The starting design is a 64-residue minibinder set against LptC, the periplasmic protein of the lipopolysaccharide export ABC transporter, from Flavobacterium.

Target sequence: MINLLPKKRKLKVSLFLMASLFFMSCENSIKEVRKIGVTSINPIGEIEKFNLKYTDSGKIKAVLISPKMVDYTTAEFPFNEFPDGLNLEVYDEKGNKSLVTSKYAIIYSKTDLIELNKNVIITTHDGKRLETEQLYYDQKNEWFFTQKPFKFTNNGSAINGVGIDFSKDFSFLDTQNIQGTYSL

Starting design: MTAEEILKQFKNLKSDEQVFKIDDEKILKTIEELKELFKKEGIPAEIREFRGKGSGPYIRIKRI

Computed backbone of the complex, before any changes:
């Protein structure tokens, strides 16, 4: 046959590609369920389109937005799960906003810790950016920390490292291991 | 939080590691108790104190 791609060969290749896509979709769904989640207790409820504002003396300090909150407040150690991610807006004393996003989160009511997991990104109003797989926010101390790898970007400079802790406005920042280019 | 309460919370979540906020006076005793409880339960884990520059102390429990 003069044409190296006959109709029969095109059809076989097309059918194989469709089957491959089908298998990849199923496999991805299974893998996404296994890494982090609640395993041994039942929730008491859910809230869809979750939106919560924290204020102090009439000023907004934080805003929490999520597609879904799952309520585990009857657990001996009460917590709320955000299986579909969390947007956390944090405001400094001047009213400047930092945005924190993740694909998964847990809020621990007794210790005022927020745990953010999966594609954690912080962006400040002045263009600083931090990326990591996991981050804690201590609400009482207003302090972020992780012991995981991170990437920090500021005005085209990038620092990679493992382990960092910092204030909510990045005015204080400490890291244990730094790799990358630093410019002032 | 007590060591038994921490173990129970650790079991409620499937995760590679967890961090628990604890009072400075209690941290060393609680870590010793946690190491005994995790050994008794057969859960291999690294259990260590962690402090940030502006926060802490915490107990970090990492599955190994």
């Amino acid at each position: 046959m003069i044409n190296l791609l006959p109709k029969k060969r095109k059809l076989k290749v097309s059918l194989f590609l469709m089957a491959s896509l089908f298998f990849m979709s199923c496999e991805n769904s299974i893998k996404e369920v296994r890494k982090i989640g609640v395993t041994s207790i039942n929730p008491i409820g859910e809230i869809e389109k979750f939106n919560l504002k924290y204020t102090d003396s009439g000023k907004i300090k934080a805003v929490l937005i999520s597609p879904k909150m799952v309520d585990y407040t009857t657990a001996e150690f009460p917590f709320n799960e955000f299986p579909d991610g969390l947007n956390l807006e944090v405001y400094d004393e001047k009213g400047n906003k930092s945005l924190v996003t993740s694909k998964y989160a847990i809020i621990y009511s007794k210790t005022d810790l927020i745990e953010l997991n999966k594609n954690v990104i912080i962006t400040t109003h002045d263009g600083k950016r931090l990326e990591t797989e996991q981050l804690y926010y201590d609400q009482k101390n207003e302090w972020f920390f992780t012991q995981k790898p991170f990437k920090f970007t500021n005005n085209g400079s990038a620092i990679n490292g493992v382990g960092i802790d910092f204030s909510k406005d990045f005015s204080f920042l400490d890291t244990q291991n730094i790799q990358g280019t630093y410019s002032l | 939080m007590t060591a038994e309460e921490i173990l129970k919370q650790f079991k409620n979540l499937k995760s590679d590691e967890q961090v628990f906020k604890i009072d400075d006076e209690k941290i060393l005793k609680t870590i010793e108790e946690l190491k005994e409880l995790f050994k008794k339960e057969g859960i291999p884990a690294e259990i260590r104190e962690f402090r940030g520059k502006g926060s802490g102390p915490y107990i970090r429990i990492k599955r190994i």

All structures here, and the binding verdicts drawn from them, are computed rather than measured.

The binder's first helix and the following loop lie against target Phe77, Phe79 and the stretch from Ile36 to Ile41. Its strands bring Val19, Phe50 and Tyr58 onto the target's sheet around Tyr136 and Phe145. A binder loop, residues 51 to 56, reaches toward target Trp143, Asp165 and Asp174. Each round alters the reference, meaning the best design so far, and is judged against it.

## Round 1: p.Glu5Gln/p.Phe50His

Binder Glu5 sits near the like-charged target Glu76, and Phe50 rests on target Phe145 and Gln147. For this variant, the predicted strength of binding persists, and the reference stays. Gln5 hydrogen-bonds to Glu76, while His50 keeps Phe145 and hydrogen-bonds to target Gln147 and Asp165. Contacts lost by binder Gln9, Asn12 and Glu17 may offset these additions.

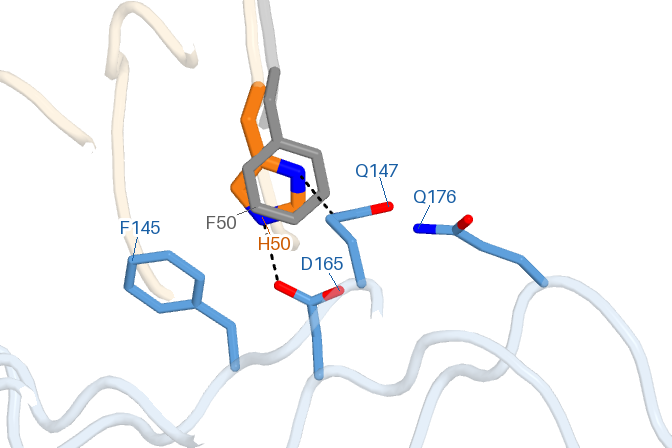
p.Phe50His with target Phe145, Gln147 and Asp165; close-ups show the old side chain in gray, the new in orange and target residues in blue. Here and below, any dashes link polar atoms that lie close in one sampled model; the text follows the consensus of the predictions, so the two can differ.

## Round 2: p.Asn12Arg/p.Leu13Phe

Binder Asn12 hydrogen-bonds to target Thr39 and Ser40, and Leu13 nestles among target Val38, Phe79, Ile106 and Tyr108. In silico, affinity declines relative to the reference. Arg12 makes neither hydrogen bond, Phe13 loses Tyr108, and binder Lys14 loses its backbone bond to target Gly37. The larger side chains may disturb this backbone pairing.

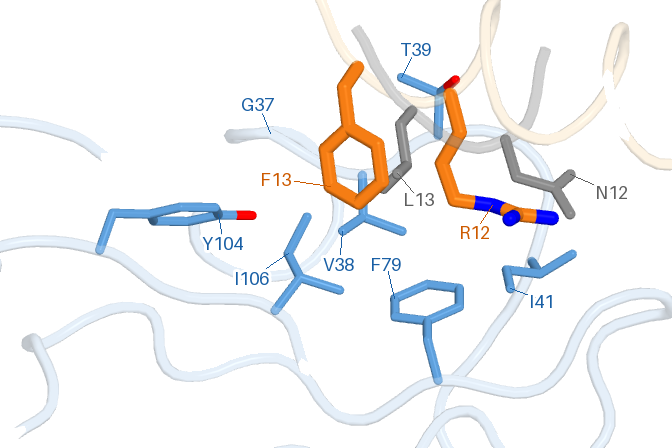
p.Asn12Arg/p.Leu13Phe with target Val38, Thr39, Ile41, Phe79 and Ile106.

## Round 3: p.Gln9Phe/p.Gly54Met

Binder Gln9 lies against target Phe77 and Phe79, while Gly54 only grazes target Asn141, Trp143 and Asp165. The computed verdict is a loss. The variant cannot be placed reliably, so contacts offer no explanation.

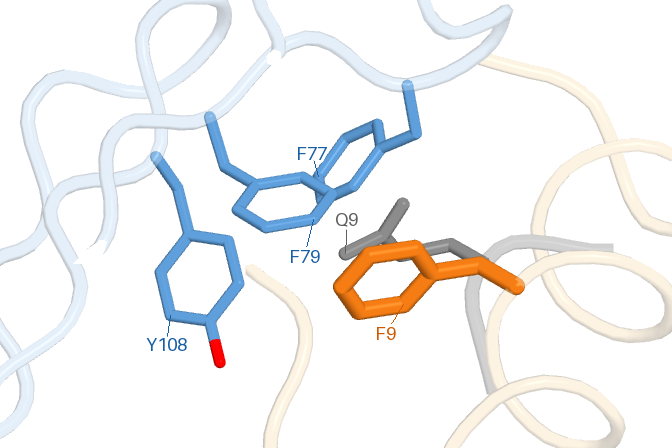
p.Gln9Phe with target Phe77, Phe79 and Tyr108.

## Round 4: p.Gln9His/p.Gly56Phe

Binder Gln9 meets the same two target rings, and Gly56 brushes target Asn141. If these substitutions go ahead, the reference is expected to remain the better binder. His9 adds target Tyr108 and Phe56 leans on Asn141, but binder Leu13 loses Phe79 and Tyr108. Histidine may compete with Leu13 for that patch.

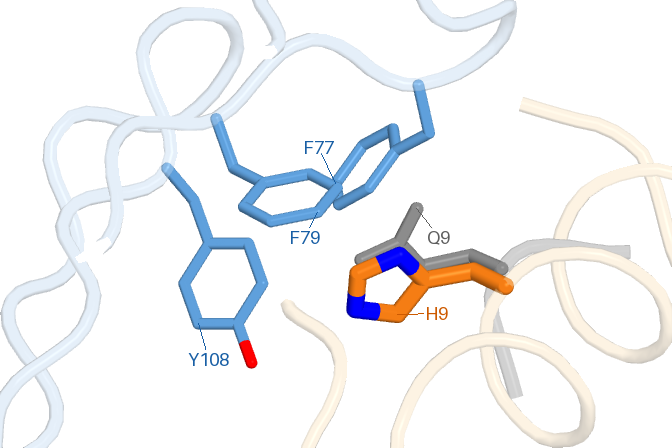
p.Gln9His with target Phe77, Phe79 and Tyr108.

## Round 5: p.Met1Arg/p.Gly54Pro

Binder Met1 touches target Phe77, and Gly54 skims the surface around target Trp143. The predicted strength of binding shrinks. Pro54 settles against target Asn141 and Trp143, but Arg1 finds no lasting partner, and binder Leu13, Val19 and Lys53 each lose some packing. These losses probably outweigh the new loop contacts.

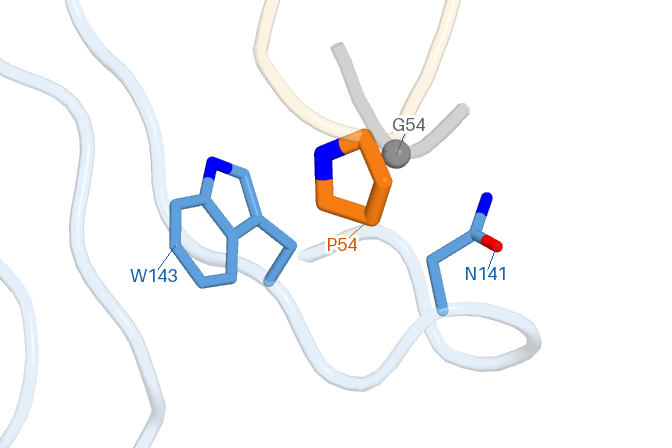
p.Gly54Pro with target Asn141 and Trp143.

## Round 6: p.Gly52Ser/p.Lys53Arg

Binder Gly52 scarcely reaches target Asp165, while Lys53 makes a backbone hydrogen bond to it and lies against target Asp174. Modelled affinity improves, and this variant becomes the reference.

Ser52 hydrogen-bonds to target Trp143. Arg53 rests on Trp143 and target Phe172 and forms a salt bridge with Asp174. Nearby, binder Ser55 gains a hydrogen bond to target Asp138 and contact with Phe145. Arginine's flat, charged end plausibly suits this mix of rings and acids, although neither substitution is tested alone.

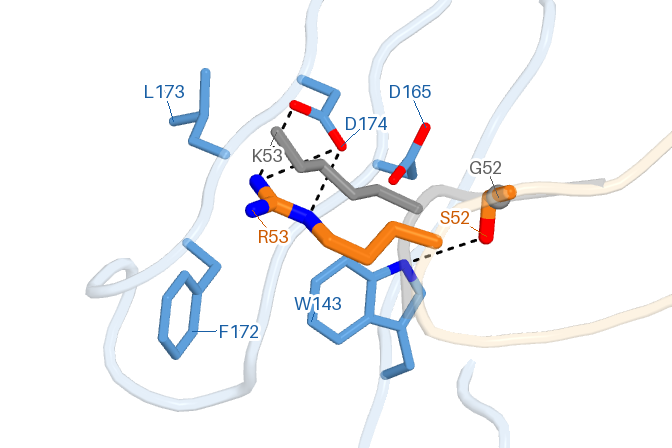
p.Gly52Ser/p.Lys53Arg with target Trp143, Asp165, Phe172 and Asp174.

## Round 7: p.Glu17Leu/p.Ser55Tyr

Binder Glu17 contacts target Lys148, and Ser55 hydrogen-bonds to target Asp138 beside Trp143 and Phe145. The predicted verdict is a large loss. No dependable pose emerges to explain it, though tyrosine may be too bulky for the serine's site.

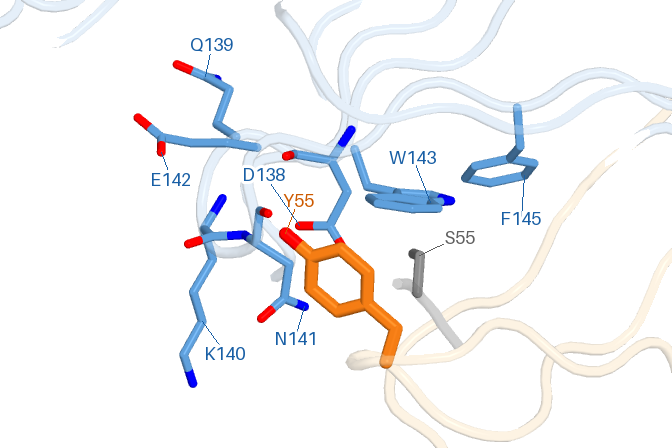
p.Ser55Tyr laid onto the earlier design's pose, with target Asp138, Asn141, Trp143 and Phe145.

## Round 8: p.Leu13Phe/p.Ser55Lys

Binder Leu13 occupies the hydrophobic patch around target Phe79 and Tyr108, and Ser55 bonds to target Asp138. With these substitutions, the reference is expected to be by far the better binder. Phe13 trades both rings for target Ile36, Gly37 and Tyr104. Lys55 touches target Asn141 and Trp143 but loses Asp138 despite its complementary charge. Fit may matter more here than added charge or hydrophobic area.

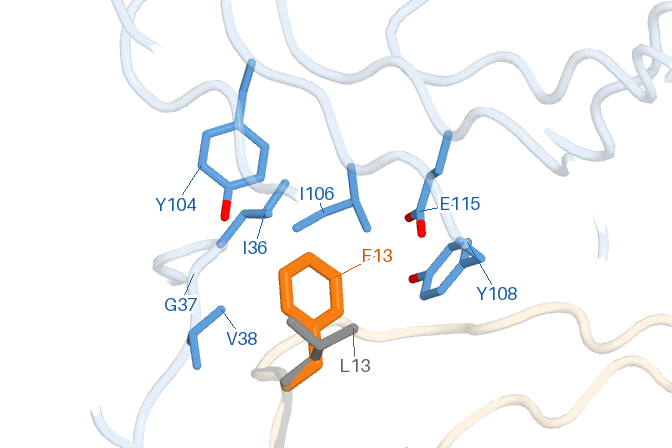
p.Leu13Phe with target Ile36, Val38, Tyr104, Ile106 and Tyr108.

## Round 9: p.Asp16Glu/p.Arg60Gln

Binder Asp16 forms a salt bridge with target Lys148, and Arg60 rests on target Gln147. Predicted binding strength holds about level, so the reference is unchanged. Glu16 keeps the bridge but approaches the like-charged target Glu133, while Gln60 hydrogen-bonds to Gln147. Keeping both partners likely explains the tolerance.

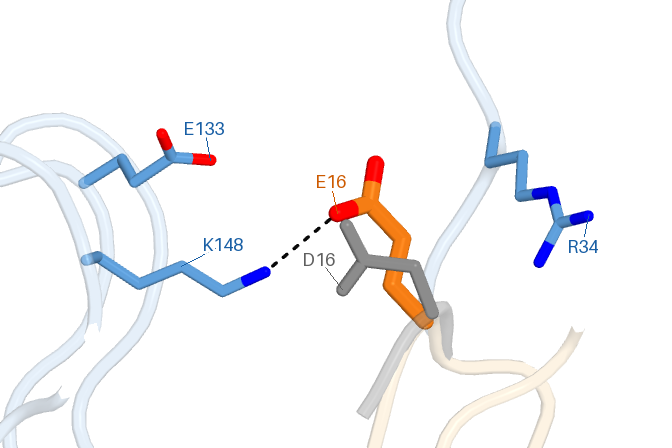
p.Asp16Glu with target Arg34, Glu133 and Lys148.

## Round 10: p.Gln9Ala/p.Asp16Lys

Binder Gln9 touches target Phe77, and Asp16 pairs with target Lys148. In silico, affinity falls far below that of the reference. Ala9 still reaches Phe77, but Lys16 has no stable partner, and binder Lys11 and Asn12 lose their backbone bonds to target Thr39. Reversing the charge beside Lys148 is a plausible contributor, as is shortening residue 9.

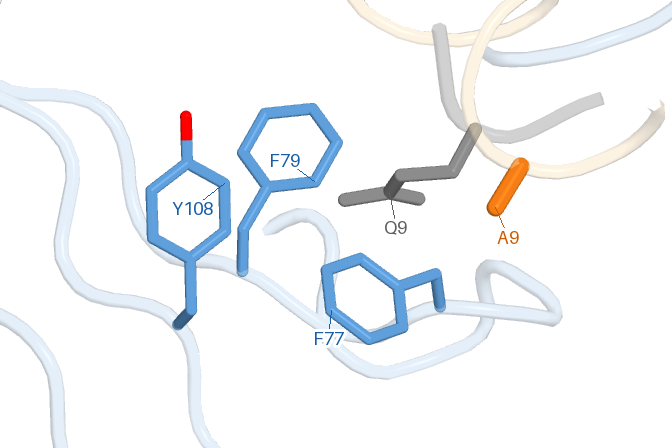
p.Gln9Ala with target Phe77, Phe79 and Tyr108.

## Round 11: p.Phe20Tyr/p.Gly54Ile

Binder Phe20 has no consistent target contact, and Gly54 only brushes target Asn141 and Trp143. The computed verdict is a gain, and the variant becomes the reference.

Tyr20 reaches target Phe77, Ile54 lies against Asn141 and Trp143, and the binder shifts. Its Gln9 now touches target Ile41 and hydrogen-bonds to the backbone of Glu76 and Phe77. In exchange, binder Lys8 loses its salt bridge to Glu76, and the backbone bonds to target Thr39 disappear. Added packing on two separate aromatic patches may favor the new seating, with the credit belonging to the pair.

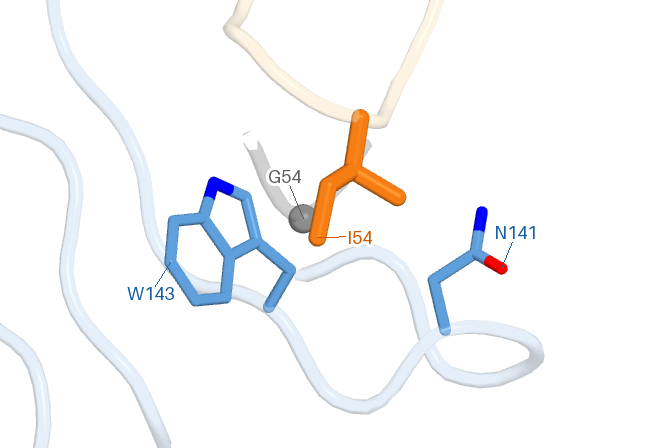
p.Gly54Ile with target Asn141 and Trp143.

## Round 12: p.Leu13Met/p.Glu17Asn

Binder Leu13 now sits among target Ile41, Tyr72 and Phe79, and Glu17 hydrogen-bonds to target Gln134 beside the like-charged Glu115. If this pair goes ahead, the reference is predicted to bind far better. The variant's placement is too uncertain to show why.

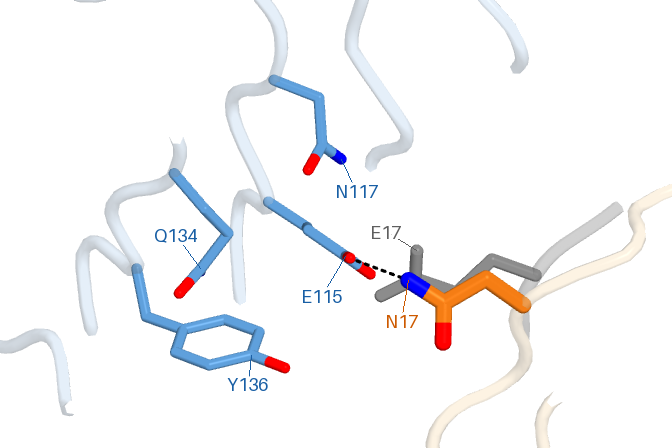
p.Glu17Asn with target Glu115, Asn117, Gln134 and Tyr136.

## Round 13: p.Lys21His/p.Arg53Val

Binder Lys21 touches target Thr111, while Arg53 engages target Asp165, Phe172 and Asp174. The predicted strength of binding shrinks sharply. There is no reliable pose to inspect, but valine cannot form the salt bridge to Asp174, which may be part of the cost.

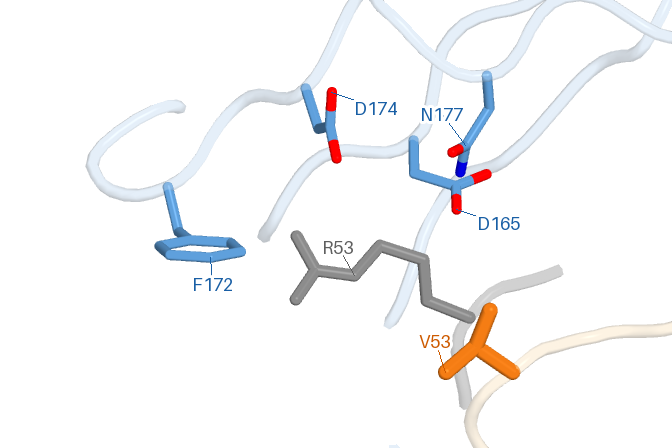
p.Arg53Val laid onto the earlier design's pose, with target Asp165, Phe172 and Asp174.

## Round 14: p.Gln9Arg/p.Gln18Glu

Binder Gln9 bonds to the target backbone at Glu76 and Phe77, and Gln18 rests on target Phe79. Computed affinity declines steeply relative to the reference. No trustworthy placement results, so it is only an inference that neutral amides suit this aromatic patch better than charges do.

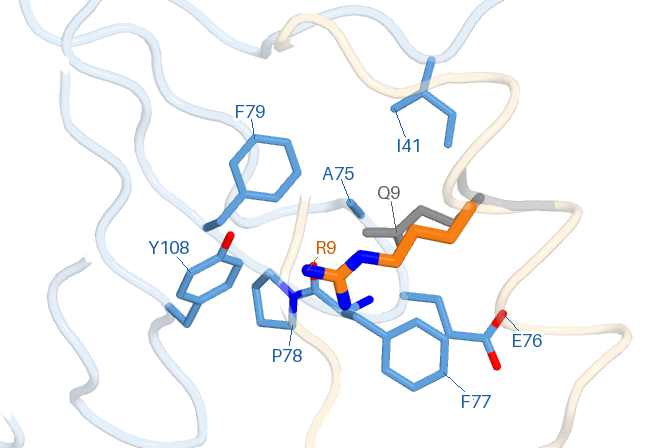
p.Gln9Arg laid onto the earlier design's pose, with target Ile41, Glu76, Phe77 and Phe79.

## Round 15: p.Glu17His/p.Ile54Leu

Binder Glu17 contacts target Glu115 and Gln134, and Ile54 lies against target Asn141 and Trp143. The modelled verdict is a heavy loss. The pose is unresolved, as is the cause. Removing the like-charge pairing with Glu115 evidently guarantees no benefit.

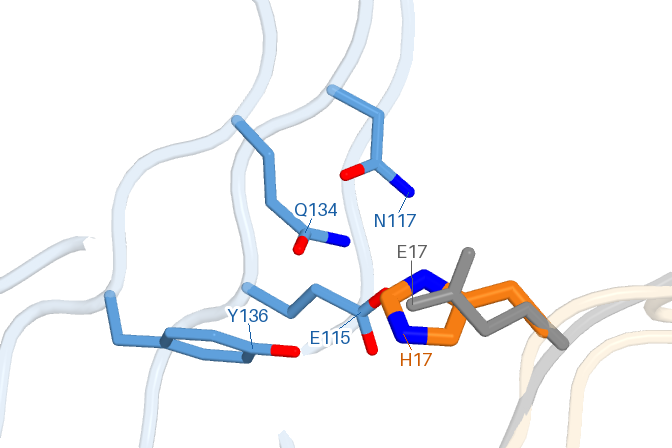
p.Glu17His laid onto the earlier design's pose, with target Glu115, Gln134 and Tyr136.

## Round 16: p.Glu17Gly/p.Phe50Leu

Binder Glu17 bonds to target Gln134, and Phe50 spans target Tyr136 and Phe145. Should both change, the reference is expected to be much the stronger binder. The pose shifts, Gly17 merely grazes target Tyr108, and Leu50 keeps only Tyr136. Losing a hydrogen bond and a ring together probably loosens the hold on the target's sheet.

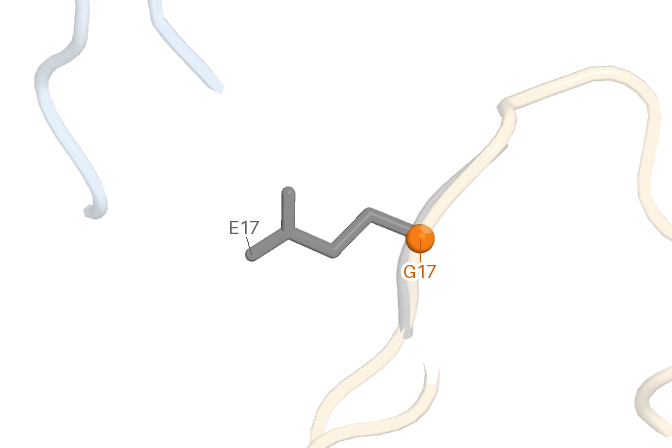
p.Glu17Gly with the old binder laid onto the new pose and no target residue close enough to draw.

## Round 17: p.Phe50Ile/p.Arg51Gln

Binder Phe50 rests on target Tyr136 and Phe145, while Arg51 hardly reaches target Gln147. For this variant, predicted binding strength drops greatly. The binder adopts a different pose, with Ile50 on target Asn141 and Trp143 and Gln51 lacking a regular partner. A ring at position 50 may help set the binder's place, which would also fit the histidine and leucine variants.

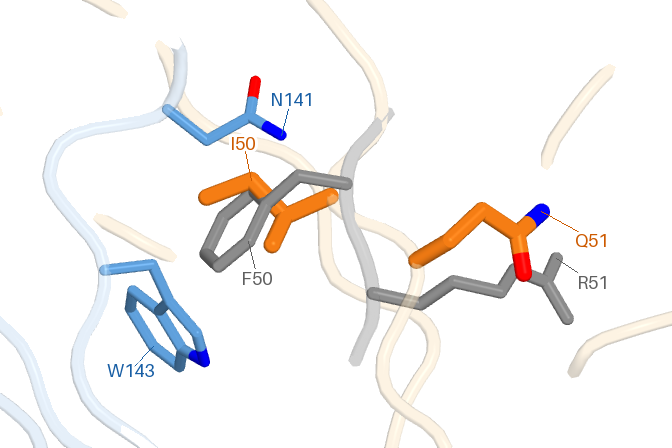
p.Phe50Ile/p.Arg51Gln with target Asn141 and Trp143, the old binder laid onto the new pose.

## The resulting design

The best design comes from round 11 and carries p.Phe20Tyr/p.Gly52Ser/p.Lys53Arg/p.Gly54Ile. It is predicted to bind far better than the start, with a confidently modelled interface.

Final design: MTAEEILKQFKNLKSDEQVYKIDDEKILKTIEELKELFKKEGIPAEIREFRSRISGPYIRIKRI

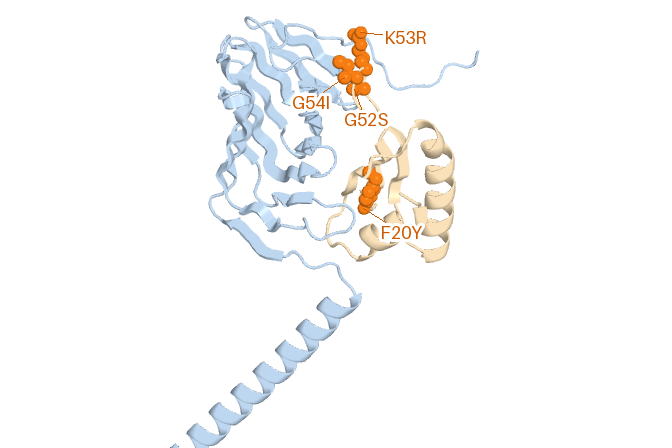
The whole final complex, with the target in pale blue, the binder in pale orange and side chains that differ from the start as orange spheres.

## What the predictions favor

Every round changes two residues, so preferences at single positions are inferences. Around target Trp143, the predictions favor a binder loop that combines packing with polar bonds. Arg53 pairs with target Asp174 beside Phe172, Ile54 supplies a hydrophobic side chain against Trp143, and the small Ser52 and Ser55 fit against Phe145, with Ser55 bonding to target Asp138.

On the target's sheet, they favor an aromatic ring at binder position 50 over Tyr136 and Phe145, and glutamate at 17 reaching Gln134 despite the neighboring acid. Binder Val19, never varied, adds packing and a backbone hydrogen bond to target Tyr108. Around target Ile41, Phe77 and Phe79, they favor binder Gln9 for its hydrogen-bonding amide, Leu13 for moderate hydrophobic bulk and Tyr20 for ring contact.

The predictions argue against large side chains at binder position 55, aliphatic ones at 50 and loss of the positive charge at 53. Lysine at 16 also appears unfavorable, at least in the earlier pose. Replacing Gln9, Leu13 or Glu17 deserves particular caution, since every variant that alters one of them is predicted to bind worse.